The target is a DUF5615 domain-containing protein from Sphingomonadaceae.

Target sequence: MKFFADHCVPESACKLLEGRGHTVIRLRDVLPTDTPDPIVAKAAQDSDAILLTHDGDFKAVAPRIPIGQRNRFRKLSKVHLAVEHVKSESRLGEAITLVEFEWVSAQKRRDRRVHVVVQPSVIKTHR

Starting nanobody, numbered sequentially along the chain: EVQLVESGGGLVQAGGSLRLSCVASGIDSDSFFAAWYRQPPGNERDWVATIIDDYTAYADSVKGRFTVSRDNAKNTLYLQMNSLEPEDTATYYCWDFNYLIWGQGTLVTVSS

Folding the sequences together gives this model.
Amino acid sequence: MKFFADHCVPESACKLLEGRGHTVIRLRDVLPTDTPDPIVAKAAQDSDAILLTHDGDFKAVAPRIPIGQRNRFRKLSKVHLAVEHVKSESRLGEAITLVEFEWVSAQKRRDRRVHVVVQPSVIKTHR
Amino acid sequence: EVQLVESGGGLVQAGGSLRLSCVASGIDSDSFFAAWYRQPPGNERDWVATIIDDYTAYADSVKGRFTVSRDNAKNTLYLQMNSLEPEDTATYYCWDFNYLIWGQGTLVTVSS
């Protein structure tokens, strides 16, 4: 899988994903840290990456796809780390197998979107 | 097969200008997320500029001097470099974030 980590995601979480053989694009390496949220979401979508973020209210250039041109566009996939920043690596480590399963399952669906919310004690999936 | 080919590098005097091109082949997408990087001699590769559709961003060291743009009809990414300084001497690479590929690079040498 390919992930796009926003600037609030700790390096340790990025390294955990890379250690499992995933690719991580770090916002801080490709865009200024004050880049507007819709542009960050667009970057993740346009690179076919899963947005990894602590911010649950990311205002994507969301799937307002022009009518009649939907075959080239995808909905934003997101993993929301709804935990304290210091818990990001550990909770992502506990959730990553579920995220991988959701990704494989999503490739069989028309929307191909993954949406996982990682909370302190529970992991939620949305479709 | 997707390939990126950079061109337009060369020797230029300080204060001069160059335009780099990165031609993409095998791309079948209207969306575009790409960047220019540079590697000065003996140093690591540094981020220069990023373009996402119409949004552009620049490293502080090149703001106001460099402009990234694209021509979708030609599948070409451009880097217009003005007011060049000796510190801009590097091999310049383009990178595509969708296909995760580099070009081979084009050398820019800025003499004082």

All structures and binding changes here were computed predictions, and none was measured.

Round 1 introduced D28->Q and Y55->M, and predicted binding fell sharply. The binder's Y55, in CDR2, had rested against target residues L31, T35, P36 and I39, while D28 in CDR1 had no steady partner. The variant could not be placed reliably on the target. Losing a broad aromatic ring from a largely nonpolar patch was the likelier cause, though the substitutions were not separated.

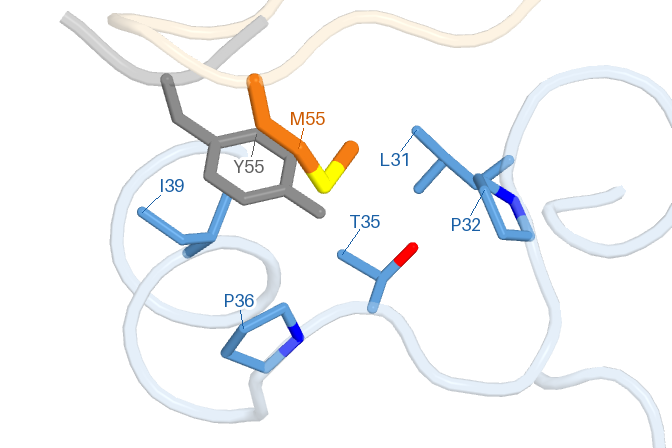
Y55->M near target L31, P32, T35, P36 and I39, with the old side chain gray, the new one orange and target residues blue. The close-ups each come from a single predicted structure, whose polar contacts are dashed; the discussion ignores those that don't recur across predictions.

With T50->L and I52->H in CDR2, round 2 gave what was likely a much poorer binder than the starting design. T50 had hydrogen-bonded to the backbone of target V30 and touched target L31, and I52 had lain against target L31 and A43. No dependable complex emerged. Leucine lacks threonine's hydroxyl and histidine is more polar than isoleucine, so either could have been responsible.

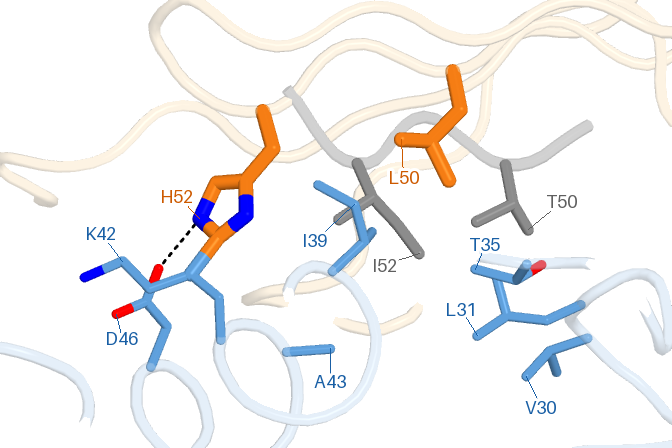
T50->L and I52->H among target V30, L31, I39, K42 and A43.

Round 3 made S31->G and F32->D in CDR1, and predicted affinity held. Glycine gave up the serine's contact with target D46, while the new aspartate only grazed that residue, where phenylalanine had made no steady contact. Neither original side chain seemed essential, but with no gain the starting sequence remained the working design.

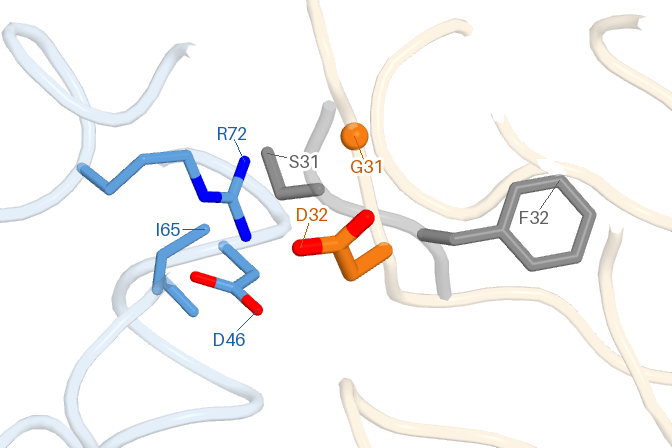
S31->G and F32->D with target D46, I65 and R72.

In round 4, the D28->Y and A57->K variant performed far worse in the prediction. The binder's A57, in CDR2, had sat against target P32, whereas D28 had no lasting contact. The variant found no convincing binding position. A long, charged lysine may have suited that proline surface poorly, although the tyrosine could not be cleared of blame.

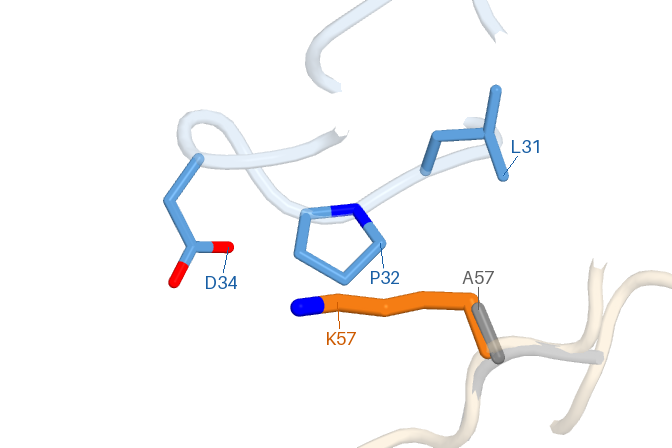
A57->K near target L31, P32 and D34, with the variant laid onto the earlier design's pose.

Round 5 paired F33->S with A57->Y, and modelled affinity was neither gained nor lost. In CDR1, F33 had touched target F4, A43 and S47; serine instead hydrogen-bonded to target D46. Y57 spread across target L31, P32, T35 and I39, so there was room for bulk here. However, the binder's Y55 lost target T35 and P36, and its F97 lost a backbone hydrogen bond to target K2. Gains and losses may have cancelled, and neither substitution was kept.

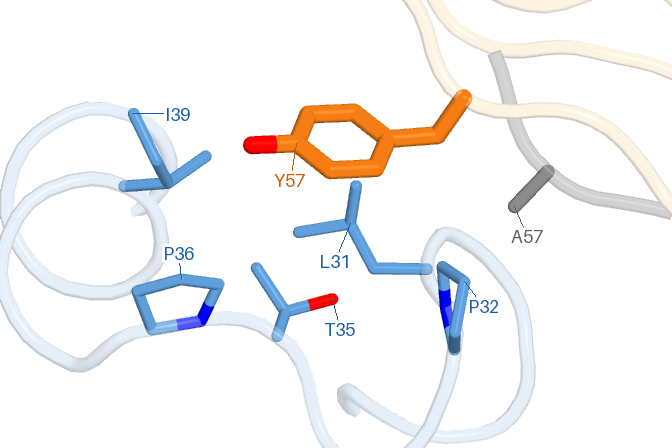
A57->Y beside target L31, P32, T35, P36 and I39.

Introducing D53->S and Y55->P in round 6 lowered predicted binding. The binder's D53 had formed a salt bridge with target K42, which serine hardly reached, and proline retained none of the tyrosine's contacts. The binder shifted on the target, and its N98 came against target S47. That apparently did not make up for what CDR2 had given up.

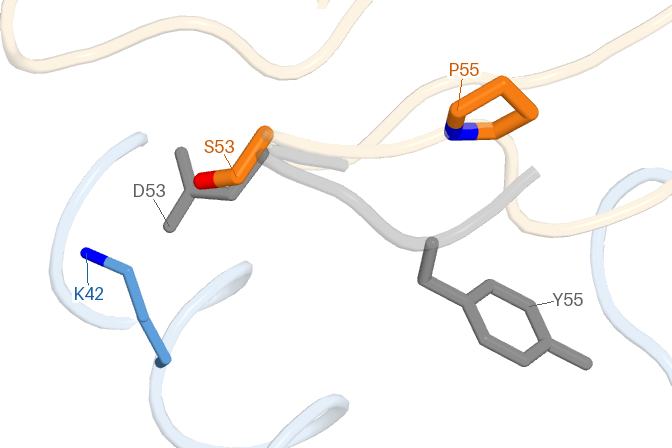
D53->S and Y55->P with target K42, the old binder laid onto the new pose.

Round 7 tried F33->I alone, which was likely on par with the working design. Isoleucine touched target D46 and S47 but no longer F4 or A43. Elsewhere, the binder's W95 reached target V30, while its F97 lost both target I25 and the backbone hydrogen bond to target K2. The ring at position 33 looked dispensable, but this replacement offered no advantage.

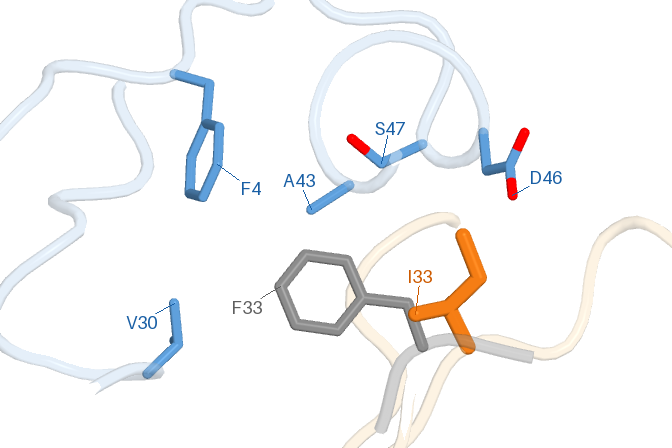
F33->I among target F4, V30, A43, D46 and S47.

As a result of F33->V in round 8, predicted affinity increased. Valine touched only target D46, and the binder's F97 again lost its backbone bond to target K2, but its I52 gained target I39 and K42 and its W95 gained target V30. A smaller side chain may have let CDR2 settle closer to the target's helix, in a way isoleucine had not. This became the working design.

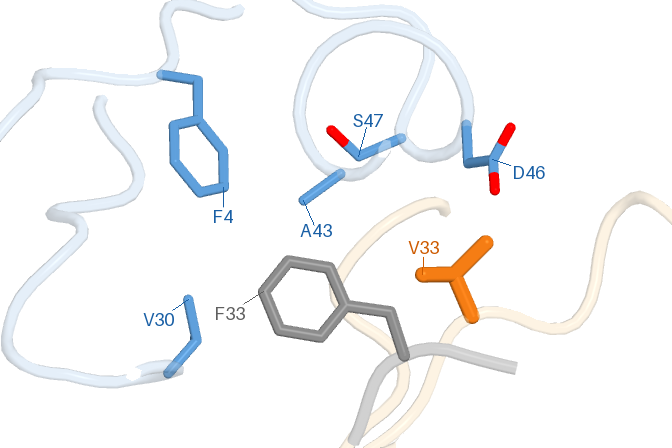
F33->V among target F4, V30, A43, D46 and S47.

Round 9 combined S31->F, Y55->F and L100->Y, and the variant was predicted to bind far worse. The binder's S31 had no steady partner at this stage, Y55 covered target T35, P36 and I39, and L100 in CDR3 lay on target K2, T23 and I25. The complex became too uncertain to read, so the missing hydroxyl at 55 could not be distinguished from the added bulk at 31 and 100.

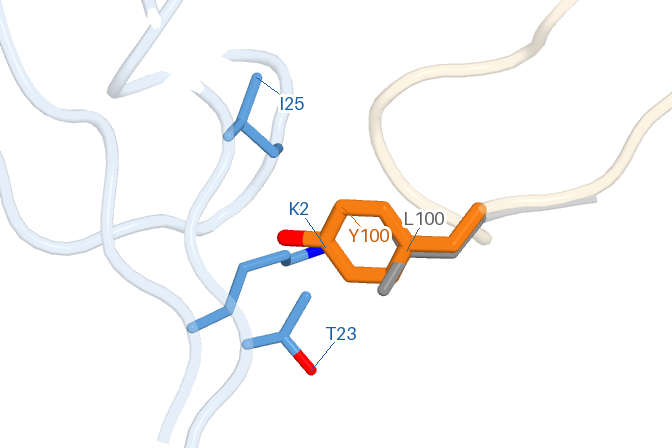
L100->Y near target K2, T23 and I25, with the variant laid onto the earlier design's pose.

D54->T, Y55->K and A57->R, in round 10, caused a large loss of modelled affinity. The binder's D54 had no regular contact, but Y55 and A57 had covered target T35, P36, I39 and P32 between them. Again no trustworthy placement was found. Putting positive charges over this mostly nonpolar surface was a plausible cause, consistent with round 4 but not isolated.

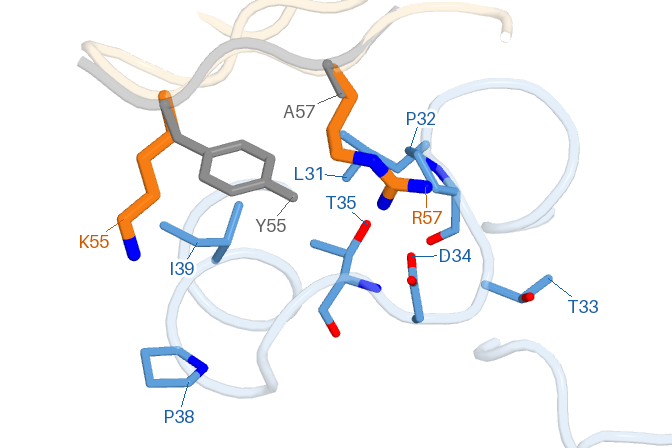
Y55->K and A57->R near target P32, D34, T35 and I39, with the variant laid onto the earlier design's pose.

Round 11 brought F32->L and N98->K, giving what was likely a better binder than the working design. Position 32 had no steady contact before or after. In CDR3, K98 kept the asparagine's backbone hydrogen bond to target K2 and its contact with target S47, and traded a further bond to K2 for a salt bridge with target D48. The binder's D53 also paired with target R72. The lysine's charge was the most direct explanation, though leucine may have contributed, and both were carried forward.

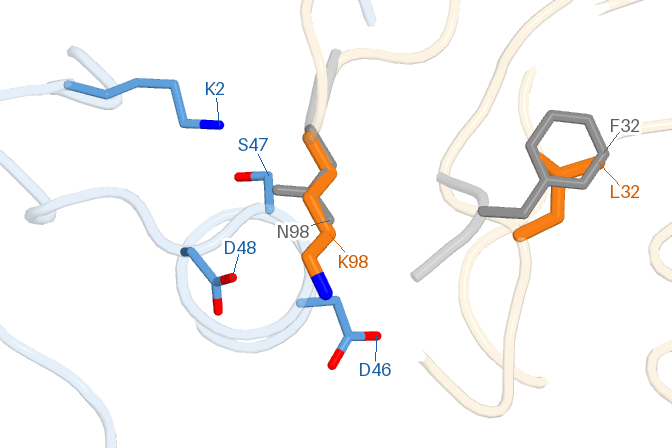
N98->K and F32->L with target K2, D46, S47 and D48.

In round 12, the Y99->W variant did worse than the working design in the prediction. This CDR3 tyrosine had only brushed target K2, and tryptophan made no steady contact. The binder's L32 gained target D46, but V33 lost it and K98 lost target S47. The larger ring may have disturbed its neighbors while adding nothing itself.

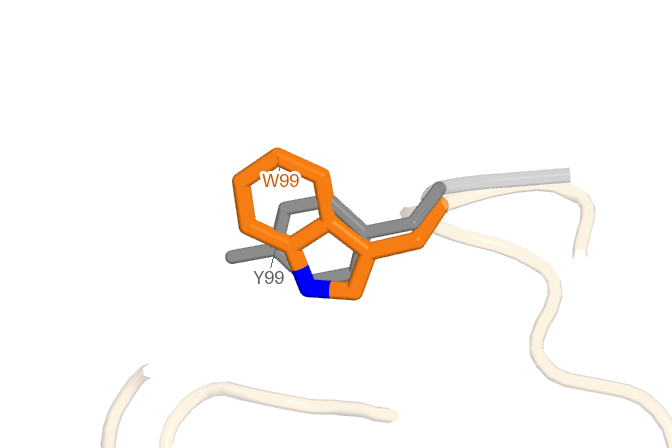
Y99->W, with no target residue close enough to be drawn.

Round 13 introduced D30->I, A34->M and I52->V, and predicted binding rose. Binder positions 30 and 34, in CDR1, stayed clear of the target, and V52 touched target I39, K42 and A43 just as isoleucine had. The binder's L32 took over target D46 as V33 moved to target A43, while its Y37 and W47 lost hydrogen bonds to the target backbone. These contacts did not clearly explain the gain. All three substitutions entered the working design.

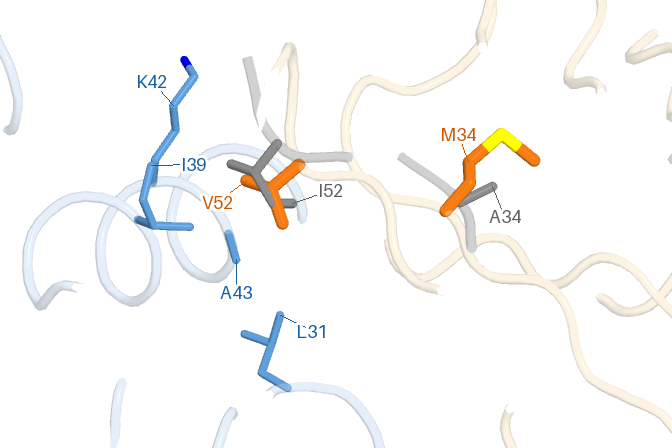
I52->V and A34->M with target L31, I39, K42 and A43.

With T50->V and K98->S in round 14, computed affinity dropped steeply. Valine still touched target L31 but, with a methyl in place of threonine's hydroxyl, could not bond to the backbone of target V30. Serine kept the backbone bond to target K2 but lost target S47 and the salt bridge to D48. Both polar links probably mattered, although their shares were unknown.

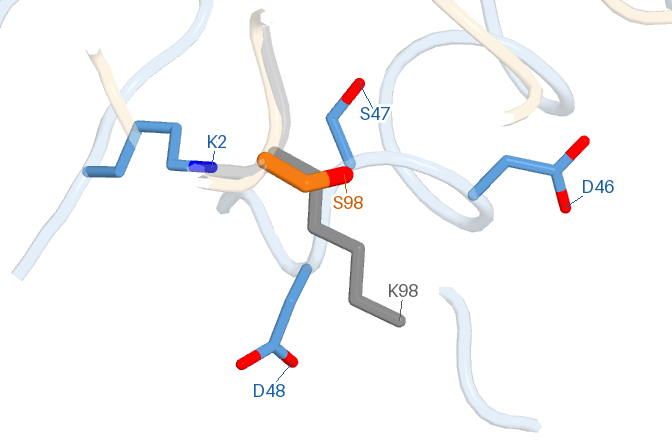
K98->S beside target K2, D46, S47 and D48.

Round 15 made D28->T and S29->R, leaving predicted binding intact. Neither CDR1 position engaged the target before or after, and the only addition was closer contact between the binder's K98 and target D48. This stretch seemed to tolerate even a swing in charge. The working design stayed as it was.

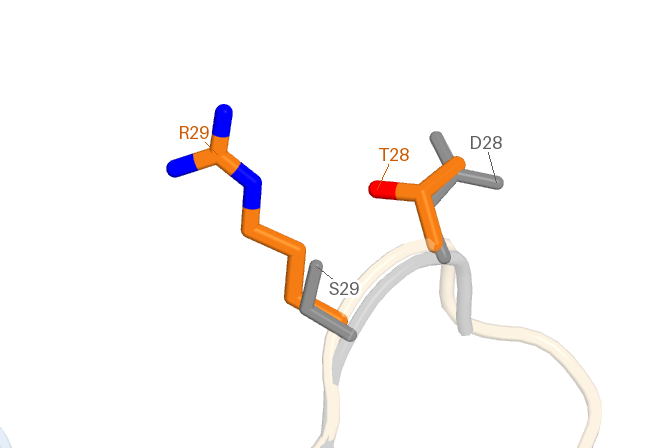
D28->T and S29->R, with no target residue close enough to be drawn.

F97->Y and L100->I, in round 16, likely made a far poorer binder. In CDR3, tyrosine kept phenylalanine's backbone bond to target K2 and its contacts with target F4, I25 and V30, while isoleucine held target K2 but lost T23. Such a small change in contacts did not account for the size of the drop. One possibility was the cost of placing a hydroxyl among hydrophobic side chains.

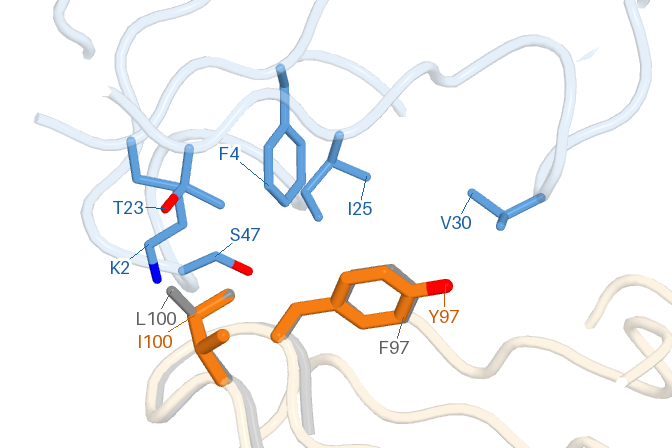
F97->Y and L100->I among target K2, F4, T23, I25 and V30.

Round 17 tested Y55->A alone, and much of the predicted affinity was lost. Alanine still touched target I39 but could not reach T35 or P36. This isolated a position that earlier rounds had changed only in combination, and suggested that the tyrosine's coverage of that target loop was important.

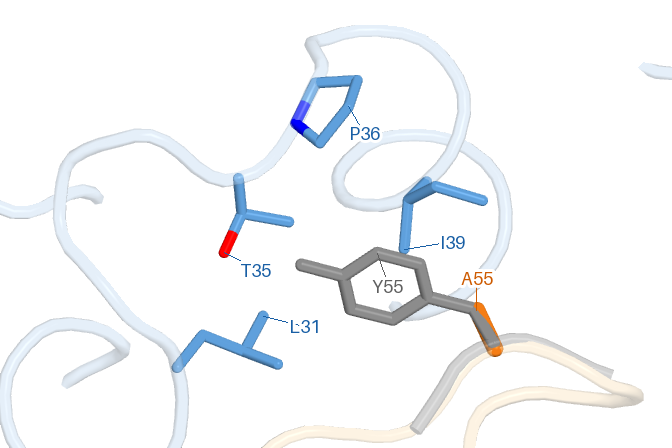
Y55->A beside target L31, T35, P36 and I39.

In round 18, the V52->I, D53->N and L100->F variant fared far worse in the model. I52 gained target L31 but lost K42, and N53 still touched target K42 without the charge for a salt bridge. F100 added target I25, while the binder's K98 lost target S47. Since isoleucine at 52 had served in earlier working designs, the lost salt bridge or the bulkier residue at 100 seemed likelier causes.

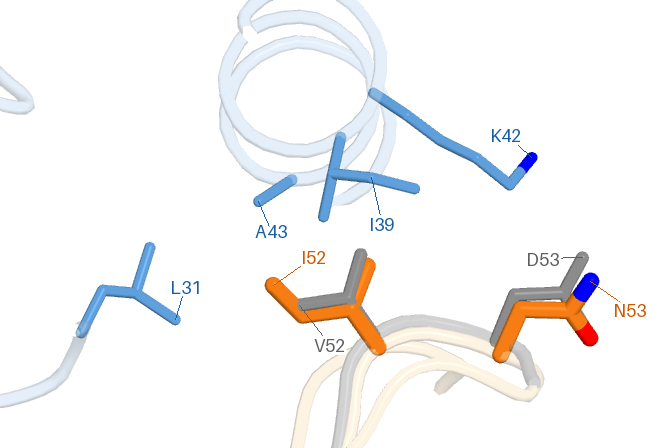
V52->I and D53->N with target L31, I39, K42 and A43.

Introducing F97->R in round 19 greatly lowered predicted binding. Phenylalanine had nestled among target F4, I25 and V30, with its backbone bonded to target K2. With arginine, no credible complex formed, probably because a charged group suited this hydrophobic patch poorly.

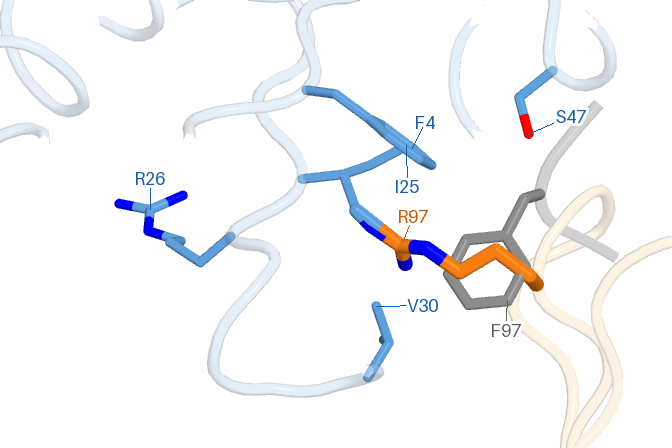
F97->R near target F4, I25, R26, V30 and S47.

The best design overall came from round 13 and carried D30->I, F32->L, F33->V, A34->M, I52->V and N98->K. It was predicted to bind far better than the starting nanobody, with a confidently modelled interface.

Final sequence: EVQLVESGGGLVQAGGSLRLSCVASGIDSISLVMAWYRQPPGNERDWVATIVDDYTAYADSVKGRFTVSRDNAKNTLYLQMNSLEPEDTATYYCWDFKYLIWGQGTLVTVSS

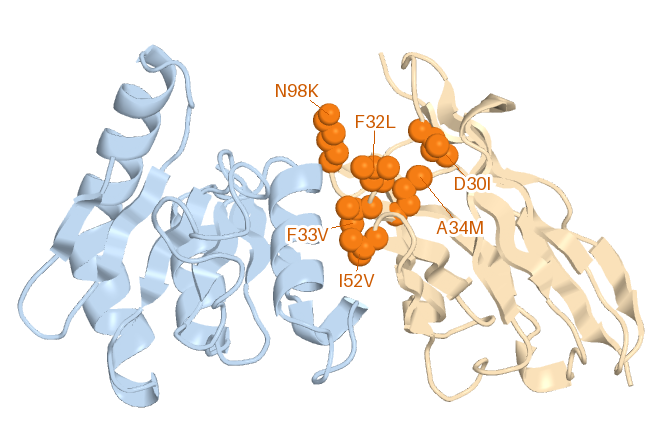
The whole final complex, with the target pale blue, the binder pale orange and side chains that differ from the start as orange spheres.

For this target, the predictions favored two aromatic anchors on the binder, each supported by a single-substitution round: Y55 over target T35, P36 and I39, and F97 against target F4, I25 and V30. Around them, they favored a hydroxyl at binder position 50 for the backbone of target V30, an acid at 53 for target K42, and a lysine at 98 for target D48. The evidence for these polar links came only from combined substitutions.

Modest aliphatic side chains suited the remaining contacts. Valine at binder position 33 outperformed phenylalanine where isoleucine did not, valine or isoleucine at 52 fitted the target's I39 to A43 helix, and leucine at 100 covered target K2 and T23. Binder positions 28, 29, 31 and 32 accepted some changes at little predicted cost.

The predictions argued against shrinking Y55, putting a charge at 97 or placing tryptophan at 99. With less certainty, they also disfavored positive residues at 55 or 57, a hydroxyl on the ring at 97, replacing L100, and removing the polar groups at 50, 53 and 98.